# A nanobody against the R66 face of a histidine kinase

R66 projects from a helix of the target, a signal-transducing histidine kinase, with A63 and L67 beside it and acidic D59 further along. Nearby, F21 and L50 offer hydrophobic surface, bordered by D23, N48 and D51.

The target: MEDKYFYRKIIDEIPLPVYVFQDGDLMFFNQAFVEYSRYNRDELKGVNFLDLIHPAYRDTLVAQTRLALSGQHKNLPPEPEIQVLRKNGEARWVRISPRIIEYNGQPAVLGVVADVTEYKHS

The starting nanobody, numbered sequentially rather than by an antibody scheme: QVQLVESGGGLVQAGGSLRLSCAASRSSFGIVAMGWYRQAPGKQRELVADILRNGNTNYADSVKGRFTIARDNAKNTAYLQMNSLKPEDTAVYYCNAAHSRSPFRGLWGQGTQVTVSS

Structure prediction before any mutation:
């Protein structure tokens, strides 16, 4: 049986932001997420996940999450692209790769983030 | 605390029409999405129609072209116009809404029975 410390170390070495989102809260985030967001870990523990989303995309995220939780995946893009905000207010385009998982006996969203801002200037 | 009030169900003959209403009480954070799910006996609850506050809609394939969803954002009220009703549309219809701070905690109405006789 592998040590919880070892799994945490692996996840923190992943170079892409990884998160788990439930009930508006970040239940989990790796080191790459901390660095990308420009918040420190204590700040992220108190943040509403939607505050990290550019206001123009918050409703889209709520609607897509609600449909995904209801099993309506065929009506959803598999890797949606939205804008997010860093702590300093800088907007970035990201592609999200979400999956519904179980966390503490309830549905949650596991996501991986890729910055695609350079590709939006064409 | 947001509450949902549903109305408009009933008994109708096949080919007929019904209009459902769902009003959400005022909320500090606004209502991002409103819609209907339905559940027939022995079946799982399924999406019927959904509408965002920006007007974007989503429909189940089985109701496209027959049902129309609309909303009045000022009144936090959604309407489902159900035309060309079929016996297969018989179900309890549940209003569902989500406000901007909690996409995981959908608000559910108590449900209204729609019965379509042949």
């Amino acid at each position: 049986m592998e040590d919880k410390y070892f799994y945490r170390k692996i996840i923190d070495e992943i170079p892409l932001p990884v998160y788990v989102f439930q009930d508006g809260d970040l239940m989990f985030f790796n080191q790459a997420f901390v660095e990308y967001s420009r918040y420190n870990r204590d700040e992220l523990k108190g943040v509403n996940f939607l505050d990290l989303i550019h206001p123009a995309y918050r409703d889209t995220l709520v609607a897509q999450t609600r449909l995904a939780l209801s099993g309506q995946h065929k009506n959803l893009p598999p890797e949606p692209e939205i804008q997010v905000l860093r702590k300093n207010g800088e907007a970035r385009w990201v592609r999200i790769s979400p999956r519904i998982i179980e966390y503490n006996g309830q549905p949650a969203v596991l996501g991986v983030v890729a910055d695609v801002t350079e590709y939006k200037h064409s | 605390q947001v509450q949902l009030v549903e109305s408009g169900g009933g008994l109708v003959q096949a080919g007929g029409s019904l209009r459902l209403s769902c009003a959400a009480s005022r909320s500090s954070f606004g209502i991002v999405a409103m819609g209907w799910y339905r559940q027939a006996p022995g079946k799982q609850r399924e999406l019927v129609a959904d509408i965002l506050r920006n007007g974007n809609t989503n429909y189940a394939d089985s109701v496209k072209g027959r049902f129309t969803i609309a909303r009045d954002n000022a009144k936090n009220t959604a309407y489902l116009q159900m035309n060309s009703l079929k016996p297969e549309d018989t179900a309890v219809y549940y209003c569902n809404a989500a406000h901007s701070r909690s996409p995981f905690r959908g608000l559910w109405g108590q449900g209204t029975q729609v019965t379509v006789s042949s």

The binder initially holds target R66 through a salt bridge from D50 and hydrogen bonds from N96, while its CDR3 reaches across to target F21 and D23. All structures and binding effects here, however plausible, are computed rather than measured. Each design is compared with the template, the best sequence so far.

## Around target R66

With D50→P, H99→W and R101→I included, the binder is predicted to fall far below the template. It has no reliable pose. Binder H99 and R101 only graze the target, so the D50 salt bridge to target R66 is the obvious casualty, though the three substitutions cannot be separated.

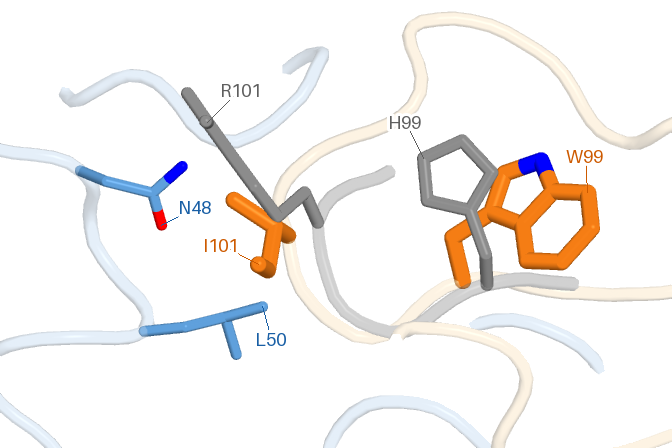
R101→I and H99→W on the earlier pose near target N48 and L50, with old side chains gray, new ones orange and target residues blue. Dashes in these pictures mark polar contacts in a single prediction; the text goes by what most predictions agree on, which may be fewer bonds.

Versus the template, the design with G35→R, D50→N and R53→Y is predicted to bind far more weakly. No convincing complex forms. It removes the charges paired with target R66 and D59, and puts an arginine close to R66, where crowding and repulsion seem likely.

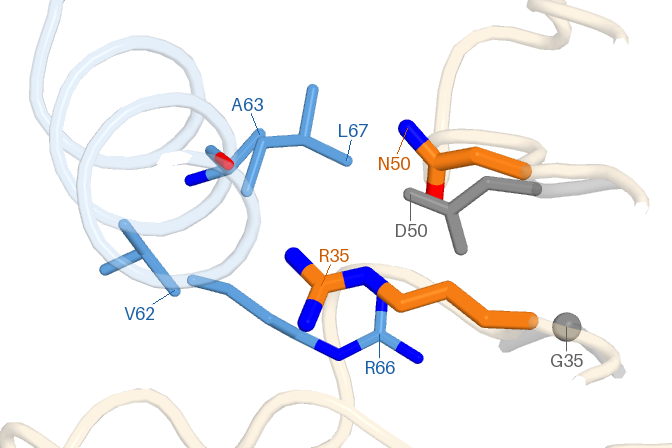
D50→N and G35→R on the earlier pose, with target V62, A63, R66 and L67.

If N96→R is introduced alone, predicted binding drops sharply. The asparagine hydrogen-bonds to target R66, whereas the arginine leaves the pose unresolved. A long cation is probably a poor partner for another arginine.

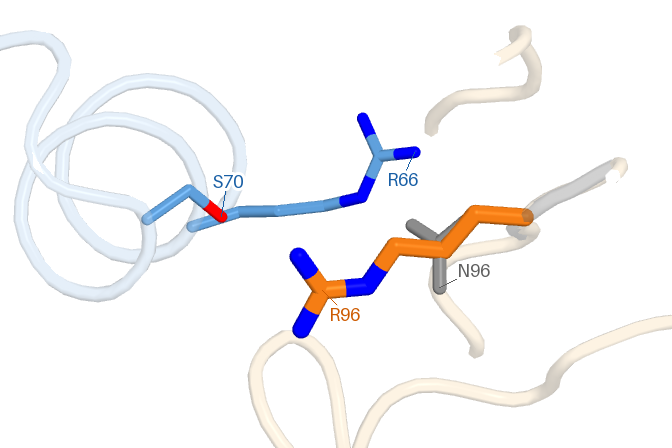
N96→R on the earlier pose, beside target R66 and S70.

## CDR3 and the target's D23 loop

Taken together, S100→R, P103→I and F104→T are computed to be beneficial. Binder S100 hardly reaches the target, but R100 forms a salt bridge with D51 and a backbone hydrogen bond with N48. Position 103 shifts from target V62 and T65 onto F21 and L50. T104 trades some of the phenylalanine's broad packing for hydrogen bonds to target D23. Any of these could contribute, and all three enter the template.

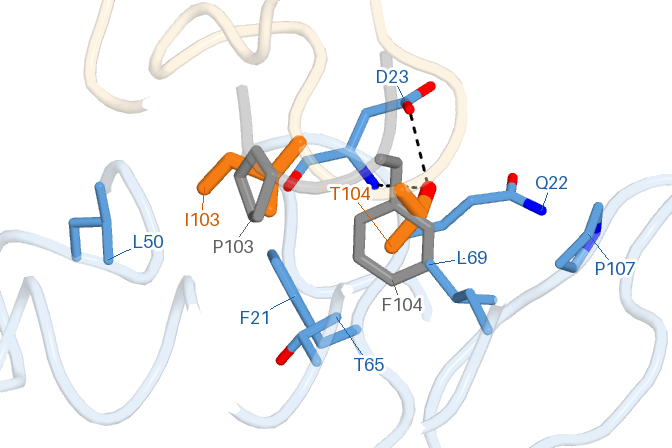
F104→T and P103→I among target F21, Q22, D23 and L50.

For R101→P, S102→N and R105→A, the prediction is much worse. The model cannot place this binder with confidence. Alanine gives up R105's salt bridge to target D23 and its packing on Q106, and proline may also distort the loop.

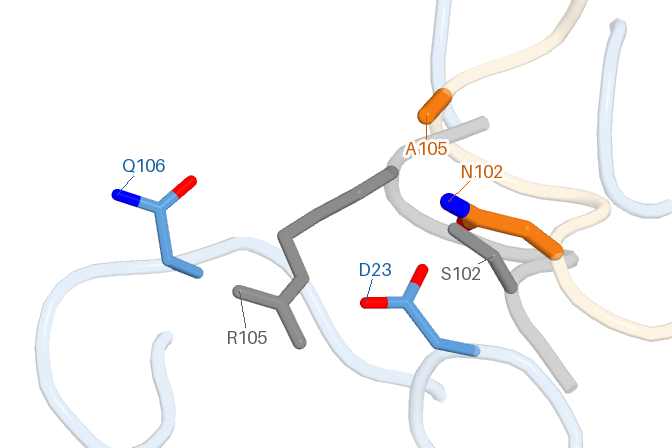
R105→A and S102→N near target D23 and Q106.

As long as it carries T104→L, the binder is expected to underperform the template. Leucine reaches further, to target L69, P107, A108 and V109, but lacks the hydroxyl that threonine offers D23, and binder I103 loses contact with target F21. Extra hydrophobic surface apparently does not repay those losses.

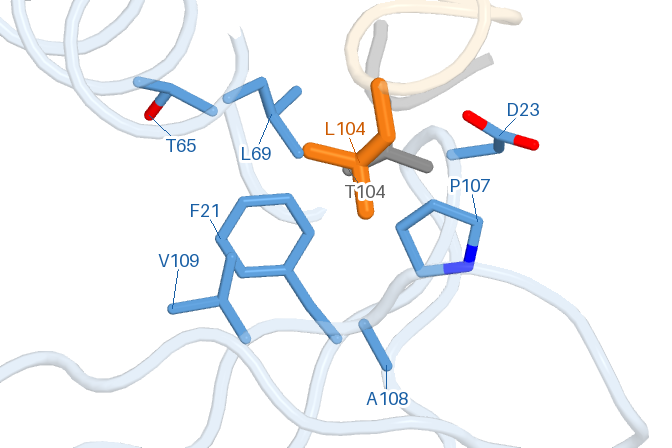
T104→L with target F21, D23, L69, P107 and V109.

## CDR2, the helix and the neighbouring loops

The design with A33→I and N54→Y is probably a weaker binder than the template. I33 adds packing on target V62, and Y54 lies against target R58 and D59, where asparagine barely made contact. However, binder A98 leaves target R66, and I103 leaves F21 and L50. The gains along the helix may come at the cost of seating CDR3.

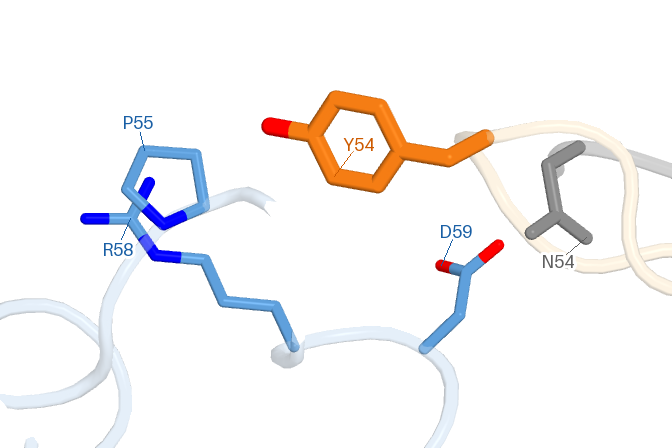
N54→Y beside target P55, R58 and D59.

If D50→F and S102→A are introduced, predicted binding stays about the same. The salt bridge to target R66 disappears, but the ring packs on A63, R66 and L67, plausibly compensating. Binder position 102 remains at the margin of target D23. The template is kept.

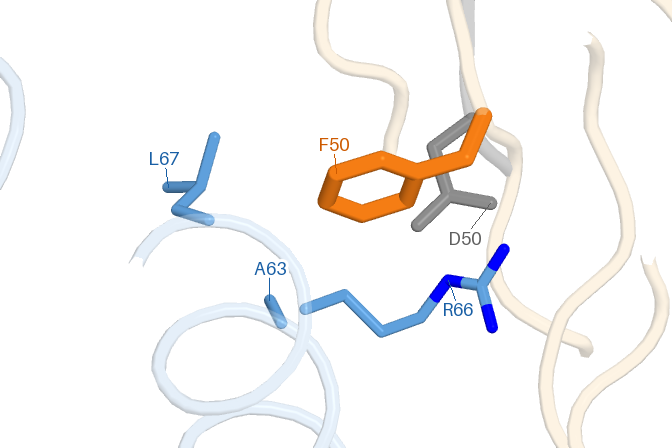
D50→F against target A63, R66 and L67.

The pairing of D50→N with R100→N is computed to be severely detrimental. No dependable pose emerges. The salt bridges to target R66 and D51 both go, and asparagine has little of the hydrophobic surface that phenylalanine supplied at binder position 50.

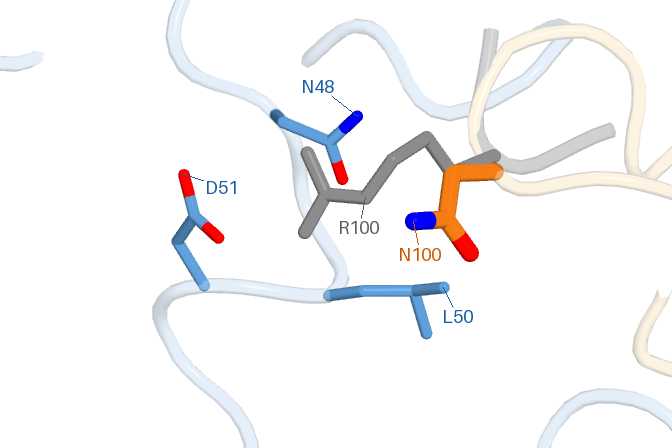
R100→N near target N48, L50 and D51.

For R100→I alone, the predicted call is worse. Isoleucine keeps the backbone hydrogen bond to target N48 and packs on L50, but cannot pair with D51. Small packing gains elsewhere do not rescue it, which suggests that the arginine's charge matters.

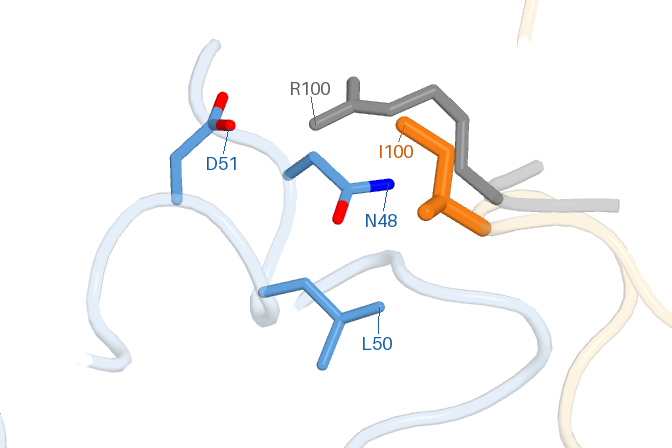
R100→I with target N48, L50 and D51.

With N96→I, I103→T and R105→Y, the binder is expected to trail the template badly. Its placement becomes uncertain. The substitutions remove a polar partner for target R66, hydrophobic bulk over F21 and L50, and the charge facing D23, so the blame cannot be apportioned.

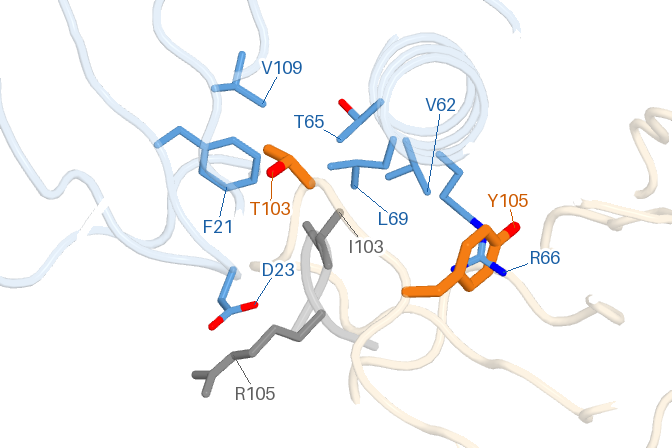
I103→T and R105→Y on the earlier pose, with target F21, D23, V62 and T65.

Versus the template, N54→I is predicted to be a far weaker binder. It has no credible pose, although the asparagine only brushes target D59. The contacts do not explain this; perhaps a β-branched residue disturbs the CDR2 turn.

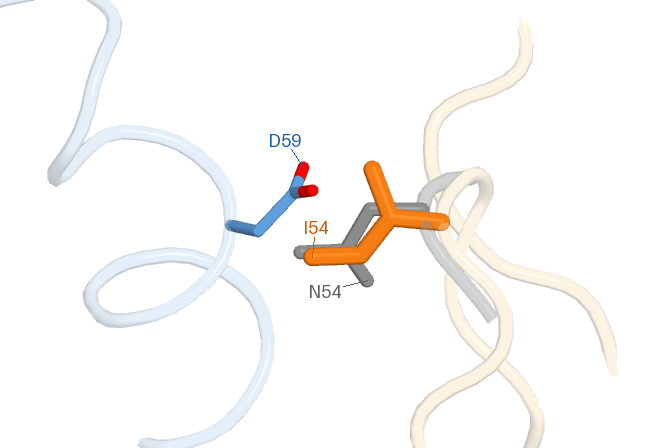
N54→I near target D59.

## The rim of the interface

If H99→T is introduced, predicted binding improves. Neither residue makes a steady contact with the target, so any benefit is presumably indirect, perhaps through the shape of CDR3. T99 joins the template.

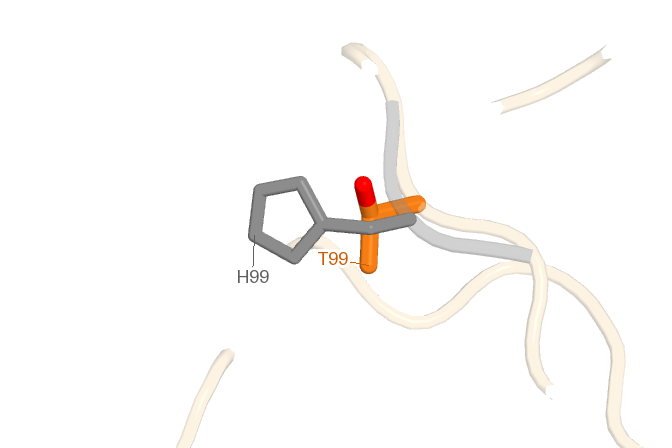
H99→T, with no target residue close enough to be drawn.

Combined, L52→F and R53→K are computed to be detrimental. Leucine packs on target D59 and A63, while phenylalanine shifts to A63 and R66. Lysine, like the arginine in this template, scarcely touches D59. Binder R100 also loses its packing on target N48, hinting at a wider shift.

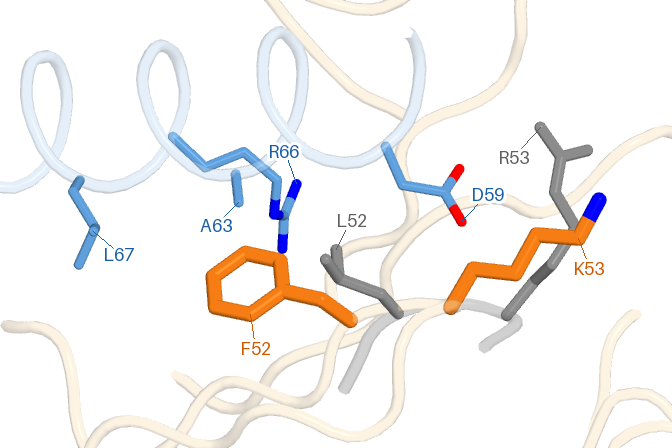
L52→F and R53→K with target D59, A63, R66 and L67.

For S102→Y, the prediction is worse. The ring engages target D23 no more than serine does. Binder I103 and T104 gain backbone hydrogen bonds to D23, but R100 stops packing on target N48, so the bulk may be rearranging the loop unhelpfully.

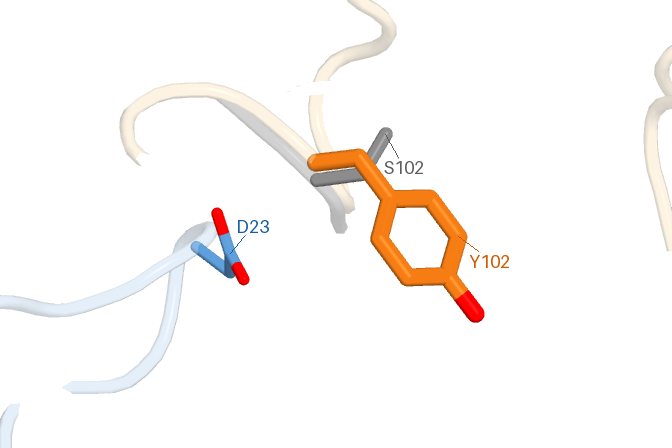
S102→Y beside target D23.

Carrying N58→F, S102→G and R105→Y, the binder is expected to underperform the template. F58 extends from target L67 to Q72 and N75, and G102 stays peripheral. Y105 retains the backbone hydrogen bond to target D23 but loses the salt bridge, a likely cost. Binder L52 and R100 also lose packing on target D59 and N48, respectively.

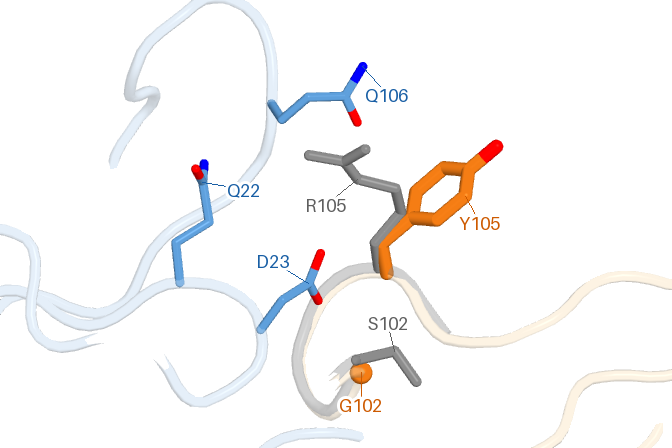
R105→Y and S102→G near target Q22, D23 and Q106.

The design with G35→I, N58→L and T104→V is predicted to bind much more weakly than the template. The model finds no settled pose. Valine matches threonine's shape without the hydroxyl for target D23, and isoleucine at binder position 35 may crowd target R66. Leucine, replacing an asparagine that packs on target L67, could also contribute.

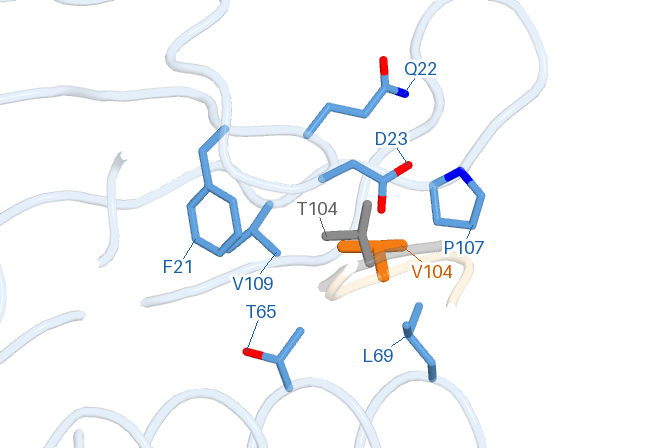
T104→V among target F21, Q22, D23 and L69.

If N58→D and R101→S are introduced, predicted binding improves. Binder D58 packs on target L67 as asparagine did, and S101, like arginine, only skims target D23, G24 and N48. The gains appear elsewhere: binder V32 and R53 pack on target D59, and I103 on V62. The pair may help the binder settle, though neither can be credited alone. Both are kept.

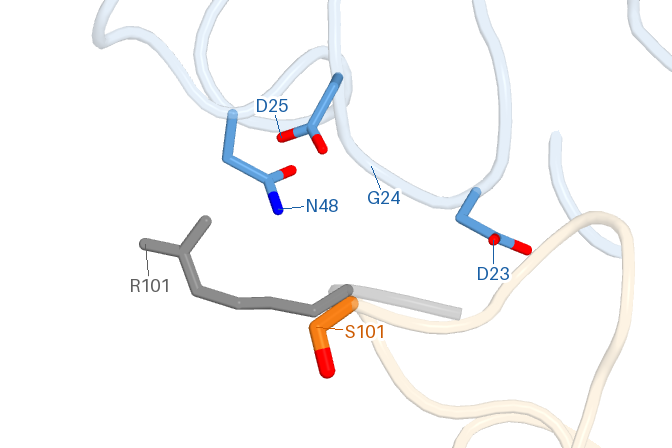
R101→S near target D23, G24, D25 and N48.

## What the target wants

The best design overall carries N58→D, H99→T, S100→R, R101→S, P103→I and F104→T. It has a confidently modelled interface and is predicted to bind far better than the starting nanobody.

Its sequence: QVQLVESGGGLVQAGGSLRLSCAASRSSFGIVAMGWYRQAPGKQRELVADILRNGNTDYADSVKGRFTIARDNAKNTAYLQMNSLKPEDTAVYYCNAATRSSITRGLWGQGTQVTVSS

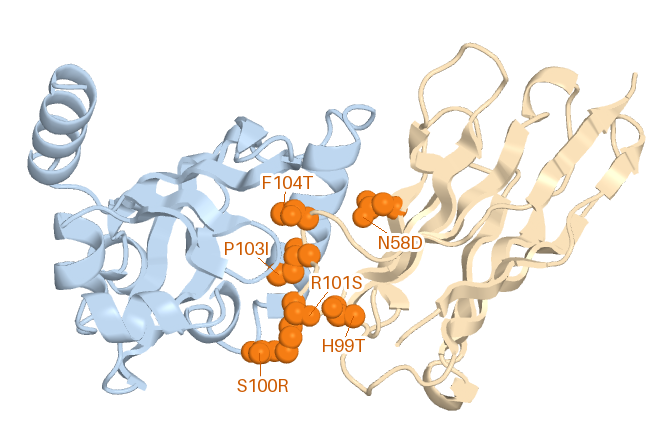
The whole final complex, with the target pale blue, the binder pale orange and side chains that differ from the start as orange spheres.

The predictions favor a binder that surrounds target R66, with a hydrogen-bonding asparagine at 96, small residues at 33, 35 and 98, and aspartate at 50, where phenylalanine also appears tolerated. The target's acidic residues are met by binder arginines: R100 for D51, R105 for D23 and R53 for D59, with the clearest evidence for R100. Binder I103 covers target F21, L50 and V62, while T104 supplies a compact hydroxyl beside D23. Binder V32, L52 and D58 pack along the helix.

At the rim, the predictions favor small polar residues at binder positions 99, 101 and 102, and asparagine at 54. They argue against arginine at 96, isoleucine at 54, tyrosine at 102, and exchanging the polar contacts at 100 or 104 for hydrophobic packing, even when that adds contact with the target.